# Nanobody variants against a VOC domain-containing protein

The target is a VOC domain-containing protein from the Terrabacteria group.

Target sequence: MTTPYPKTPIKNLVGGVFVPVRNLEKAKQWYKNIFGLEGGEEYFGHIFVVPMEGTAGLVLDTMPQWRKENGDIPTYQAPSIQFLTRNIQASYQFMKENNVELVTEIQDDYYFVFKDLDGNLLMICKSND

Starting nanobody (both chains are numbered sequentially, with no antibody scheme): EVQLVESGGGLVQPGRSLTLSCAASGFTVSLEIMTWYRQAPGKQRELVAFIWKNVAVYADSVKGRFTISRDNAKNSIYLQMNSLRPEDTALYYCAAKKVRKRGGKEPKTYWGQGTQVTVSS

Predicted starting complex, target first:
């Protein structure tokens, strides 16, 4: 059976998301602290597997093949990843108390944008479950 | 009891393919970090690939030639090895590492017995 569109060999599935970080140990501890995580594992000297739930893998990566000559990494300069919360107000306050750089106030009682340790723009979003 | 049983090794000519299998029991492969390692005679054991959730990552020496995959229904992982070279000759191990600490202890790594791959030059 054929469709009106070509059948792609690409799976309809996000495998993982790689977050560029400068220092793997510092970034690992920052993420574990902010998200309340235990465990995870380092691989190949530049990758840390972040032990979050869900089907897509979250990975911190020093990205040795993608750094500029001066050592700069290609951080996310627009909000790229949506992390979920049951309580957006409490999450915003938690971020403030932990000195996380907040880029926006809470928008539409629904989300806000913050920077991680390395300046990647990320979101916290309200979920209904 | 955690068990990992590798199979599929053998003697092959350069340029040919093999598929390694690792059947797991005592845990669910989709919930843990599953890895393939290899150890050539006189060398240190080296990481070949890992799969965790839907992320797969490979050593530079095998990128483009090897593919790790998972079959949740069979509770198994596989290593498809294409374009084999003599330097791929090694004992290949499946390993599992629990992502979370258990009882406040660091996660344990569990190892299979290994399956031999020999690529004759």
């Amino acid at each position: 059976m054929t469709t009106p569109y070509p059948k792609t060999p690409i799976k309809n599935l996000v495998g993982g998301v790689f977050v560029p970080v400068r220092n793997l140990e510092k970034a690992k501890q920052w993420y574990k602290n902010i998200f309340g995580l235990e465990g995870g594992e380092e691989y190949f000297g530049h990758i840390f597997v972040v032990p979050m739930e869900g089907t897509a893998g979250l990975v911190l990566d020093t990205m040795p093949q993608w750094r500029k000559e001066n050592g700069d990494i290609p951080t996310y300069q627009a909000p790229s990843i949506q992390f979920l919360t049951r309580n957006i107000q409490a999450s915003y306050q938690f971020m403030k108390e932990n000195n996380v750089e907040l880029v926006t106030e809470i928008q539409d009682d629904y989300y806000f944008v913050f920077k991680d340790l390395d300046g990647n723009l990320l979101m916290i979003c309200k979920s209904n479950d | 009891e955690v068990q990992l049983v590798e199979s599929g090794g053998g003697l092959v000519q350069p340029g040919r393919s093999l598929t390694l299998s690792c059947a797991a029991s005592g845990f669910t492969v989709s919930l843990e970090i599953m890895t393939w390692y290899r150890q050539a005679p006189g060398k240190q054991r080296e990481l070949v690939a890992f799969i965790w959730k839907n992320v797969a990552v490979y050593a530079d020496s095998v990128k483009g030639r090897f593919t790790i995959s998972r079959d949740n229904a069979k509770n198994s992982i596989y290593l498809q090895m294409n374009s084999l070279r003599p330097e791929d000759t090694a004992l290949y191990y499946c390993a599992a590492k629990k992502v979370r600490k258990r009882g406040g202890k660091e996660p344990k790594t569990y190892w299979g017995q290994g399956t031999q791959v020999t690529v004759s030059s």

Every structure and outcome here is a computed prediction, with no binding measurement behind it.

## F50Y

What does adding a hydroxyl to the binder's F50, in CDR2, do?

Prediction: F50Y is inferior to the starting design by the score. F50 rests against target Y43, F44 and V49, whereas the tyrosine variant cannot be placed reliably. This largely nonpolar patch may offer a hydroxyl neither room nor a partner. The starting design remains the incumbent, the best so far.

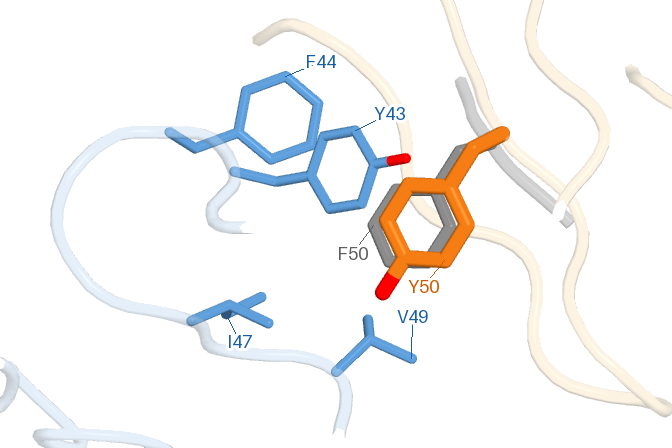
F50Y near target Y43, F44, I47 and V49, with the old side chain gray, the new one orange and target residues blue. These views use one predicted model apiece and draw its polar contacts as dashes; some don't hold up in repeat predictions, and the text doesn't count them.

## P107R

How does arginine fare in place of the CDR3 proline at 107?

Prediction: The modelled interaction gets stronger with P107R. Proline has no consistent contact with the target. Arginine lies against target G39, hydrogen-bonds to the G40 backbone and forms a salt bridge with E41, so its reach and positive charge seem well matched to this stretch. The mutation is carried forward.

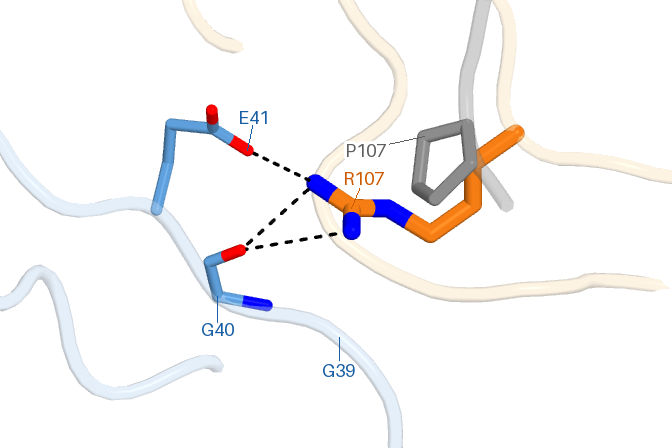
P107R beside target G39, G40 and E41.

## K53Y

What happens when K53 in CDR2 becomes tyrosine?

Prediction: K53Y is computed to be highly unfavorable against the incumbent. The lysine runs along target G54, T55, A56 and G57 and donates hydrogen bonds to the backbone of M52 and G54. With tyrosine, no dependable binding arrangement emerges. A bulky ring probably cannot follow this loop as a flexible, amine-tipped chain does.

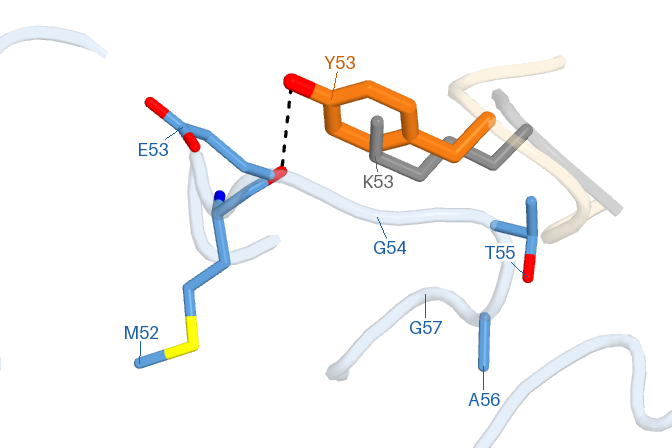
K53Y with the target segment from M52 to G57.

## R100L

How does leucine compare with arginine at CDR3 position 100?

Prediction: R100L weakens the modelled interaction and is set aside. In the incumbent, R100 leans on target P51. Leucine could in principle do likewise, but the variant's placement is uncertain. Losing a positive charge near the target's acidic loops is one possible cause.

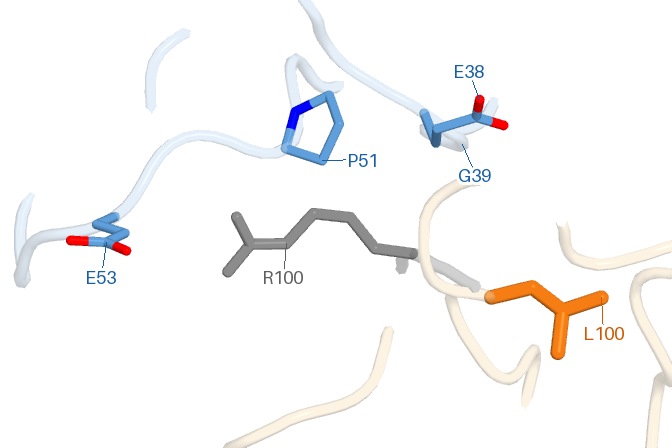
R100L among target E38, G39, P51 and E53.

## K53Q

What if CDR2 position 53 takes glutamine, which is polar but neutral?

Prediction: By the score, K53Q is inferior to the incumbent. Glutamine can donate hydrogen bonds, yet no trustworthy pose shows it replacing those from lysine to target M52 and G54. Together with K53Y, this suggests that lysine's length and charge suit the loop backbone.

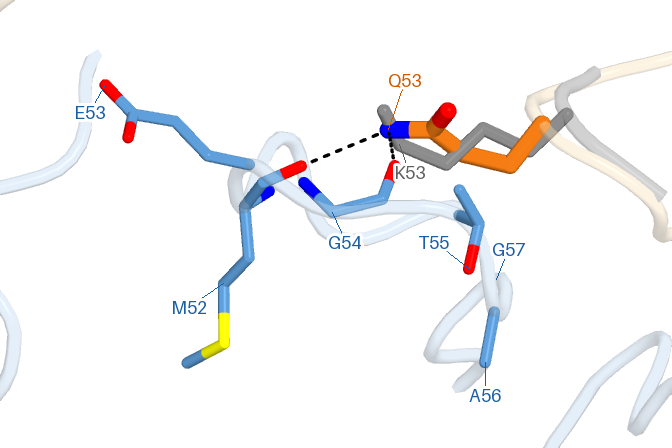
K53Q alongside target residues M52 through G57.

## V55E

What follows from replacing the CDR2 valine at 55 with glutamate?

Prediction: V55E is computed to be unfavorable, so the incumbent stays. Valine nestles against G57 and V59 on a target strand, while the glutamate variant has no well-defined pose. Removing water from a carboxylate at such a nonpolar spot is likely to be costly.

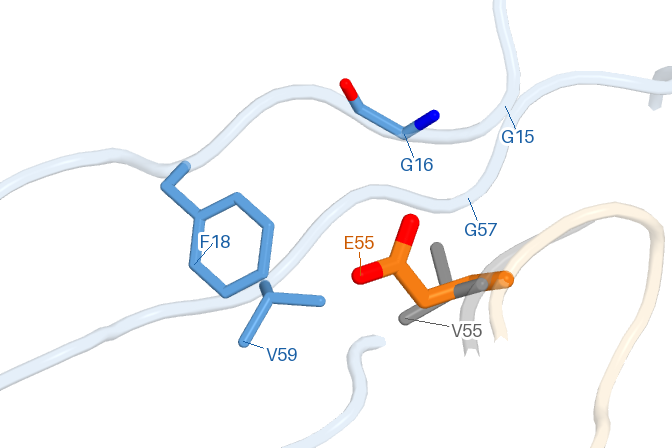
V55E near target G15, G16, F18, G57 and V59.

## F50D

How does the design respond to aspartate at CDR2 position 50?

Prediction: With F50D the modelled interaction gets much weaker. The ring that meets target Y43, F44 and V49 is gone, and the complex can no longer be modelled with confidence. A short, charged side chain presumably leaves a gap as well as mismatching the hydrophobic surface. F50 is retained.

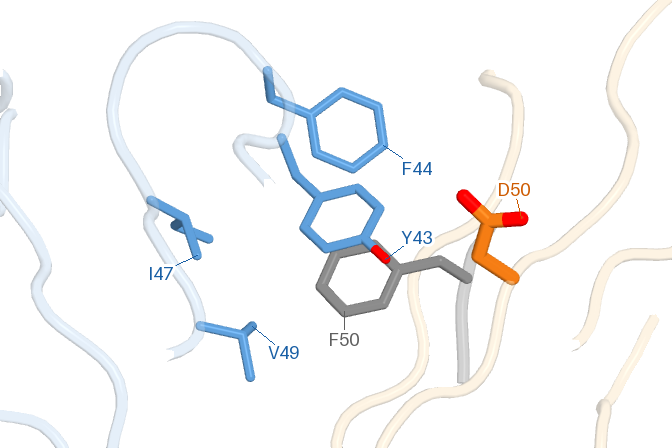
F50D with target Y43, F44, I47 and V49.

## N54L

What is the effect of exchanging N54 in CDR2 for leucine?

Prediction: N54L is inferior by the score and is not kept. Asparagine touches target L13 and G15 and hydrogen-bonds to the T55 backbone. Leucine sits against G15 and T55, but the L13 contact disappears and its side chain cannot form the hydrogen bond. Either loss could contribute.

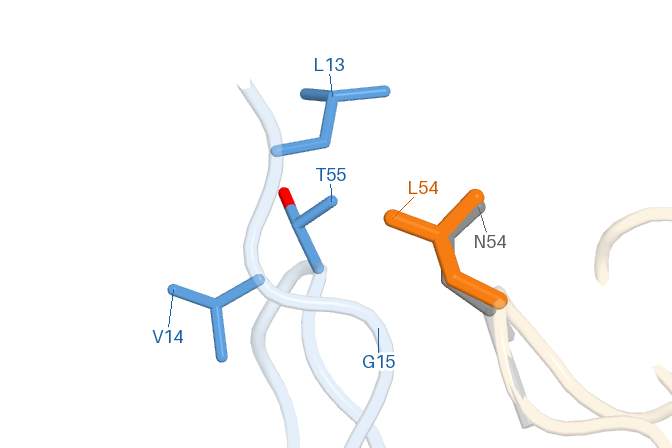
N54L beside target L13, V14, G15 and T55.

## K101A

What comes of shortening K101 in CDR3 to alanine?

Prediction: K101A is computed to be highly favorable. Lysine only grazes target E38, despite their opposite charges. Alanine settles against E38 and the two backbones share a hydrogen bond, although binder K53 loses contact with target A56. The small side chain apparently lets the main chain approach more closely. The incumbent now carries P107R and K101A.

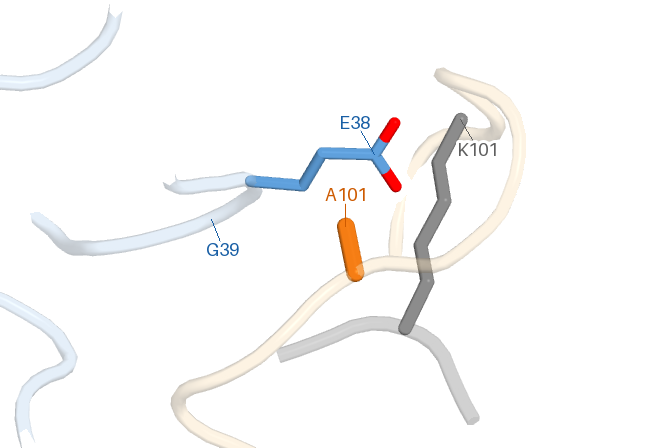
K101A next to target E38 and G39.

## T35F

How does phenylalanine fare in place of T35 in CDR1?

Prediction: T35F is far inferior to the incumbent by the score. Threonine just brushes target Y43. Phenylalanine makes fuller contact with it, but binder K97 no longer packs against target E41. The large ring may disturb the neighboring fit, though these contacts hardly explain the size of the drop.

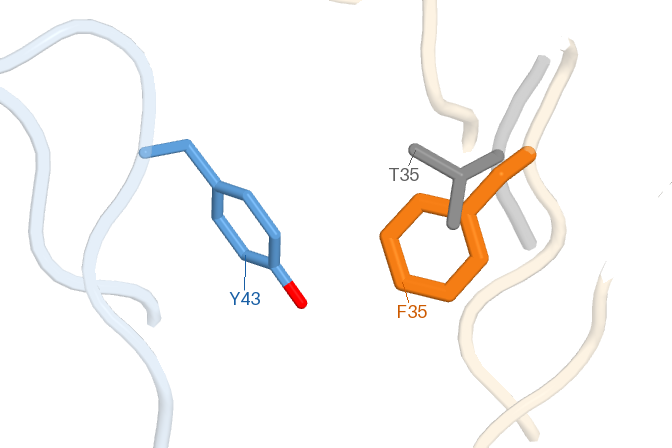
T35F and target Y43.

## A101R

What happens if CDR3 position 101 goes from alanine to arginine?

Prediction: The modelled interaction becomes far weaker with A101R, and alanine stays. Like the original lysine, arginine scarcely meets target E38. The backbone hydrogen bond there is lost, as is one from binder K53 to the target E53 backbone. Both long, basic residues thus suggest that close approach matters more here than complementary charge.

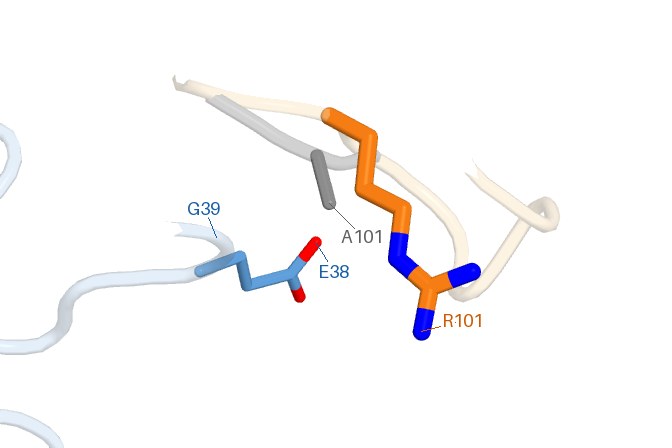
A101R beside target E38 and G39.

## R100E

What does reversing the charge at CDR3 position 100 do?

Prediction: R100E is computed to be strongly unfavorable and is dropped. In the current incumbent, R100 hydrogen-bonds to the backbone of target P51. The glutamate variant yields no reliable complex. Its carboxylate cannot donate such a bond and may be repelled by target E38 and E53.

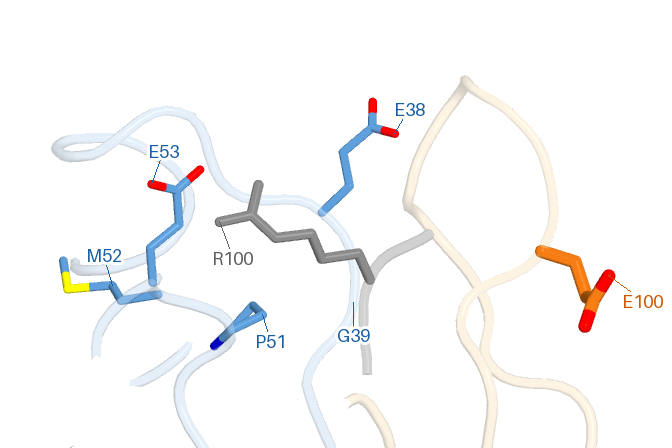
R100E laid onto the earlier design's pose, with target E38, G39, P51, M52 and E53.

## V57A

How does trimming V57 in CDR2 to alanine affect the design?

Prediction: V57A is superior by the score and joins P107R and K101A in the incumbent. Valine contacts target F44 and I47, while alanine reaches only F44. Binder K53 also gives up its hydrogen bond to the target E53 backbone and its packing against G54 and G57. These losses do not explain the gain, though a smaller residue might let the binder seat differently.

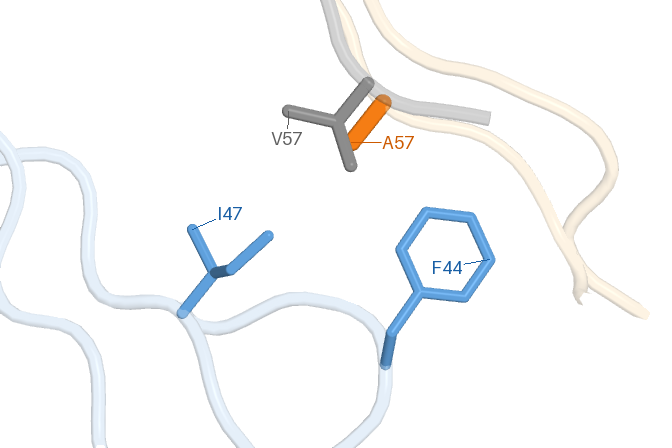
V57A near target F44 and I47.

## R100L with K101A and V57A present

How does leucine at CDR3 position 100 fare in this new background?

Prediction: Here R100L makes the modelled interaction much weaker. The incumbent's R100 now forms a salt bridge with target E53, which leucine trades for nonpolar contact with P51. Losing that charge pair may explain why the penalty is larger than before. Arginine is kept.

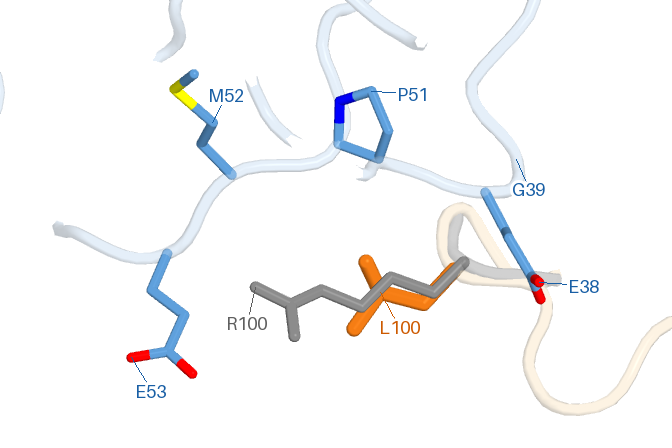
R100L with target E38, G39, P51, M52 and E53.

## A57M

What results from putting methionine at CDR2 position 57?

Prediction: By the score, A57M is far inferior to the incumbent. Methionine extends beyond alanine's partner, target F44, to touch F18 and I47 as well. Binder K53 regains packing against target G54, and binder N54 recovers its L13 contact and its hydrogen bond to the T55 backbone. However, the salt bridge from binder R100 to target E53 breaks. Since alanine also outranks valine, bulk at 57 may shift the binder in a way that extra contacts cannot repay.

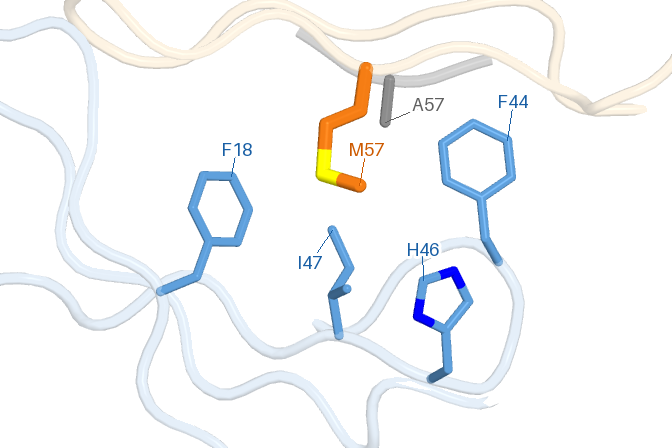
A57M among target F18, F44, H46 and I47.

## The design with V57A, K101A and P107R

The best design overall carries these three mutations. It is far superior to the start by the score, and its interface is predicted with confidence.

Final sequence: EVQLVESGGGLVQPGRSLTLSCAASGFTVSLEIMTWYRQAPGKQRELVAFIWKNVAAYADSVKGRFTISRDNAKNSIYLQMNSLRPEDTALYYCAAKKVRARGGKERKTYWGQGTQVTVSS

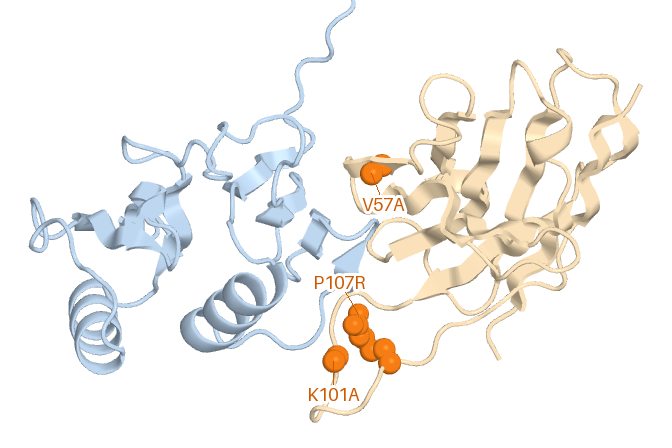
The whole final complex, with the target pale blue, the binder pale orange and the side chains changed by V57A, K101A and P107R as orange spheres.

## What this target wants from a binder

The predictions favor nonpolar cover for target Y43, F44, I47 and V49. Binder F50 touches all of them and is preferred to tyrosine or aspartate. I33, L47, W52 and A59 also contact this patch, though no variant tests them. Nearby, modest size is favored: alanine at 57 and threonine at 35.

Along target M52 to V59, the preferred binder residues are lysine at 53 for backbone hydrogen bonds and valine at 55 for nonpolar packing. Between them, asparagine at 54, beside target G15, outranks leucine.

In CDR3, the predictions favor positive charge where it can reach an acidic partner: R107 and the unvaried K97 pair with target E41, and R100 with E53. Position 101 does best with alanine, within a run of backbone hydrogen bonds from binder V99, A101 and G103 to target G40 and E38.

The changes to avoid, as modelled, are acidic residues at 50, 55 or 100, loss of the basic side chain at 53 or 100, and bulk at 35, 57 or 101, even when it adds contacts or offers a complementary charge.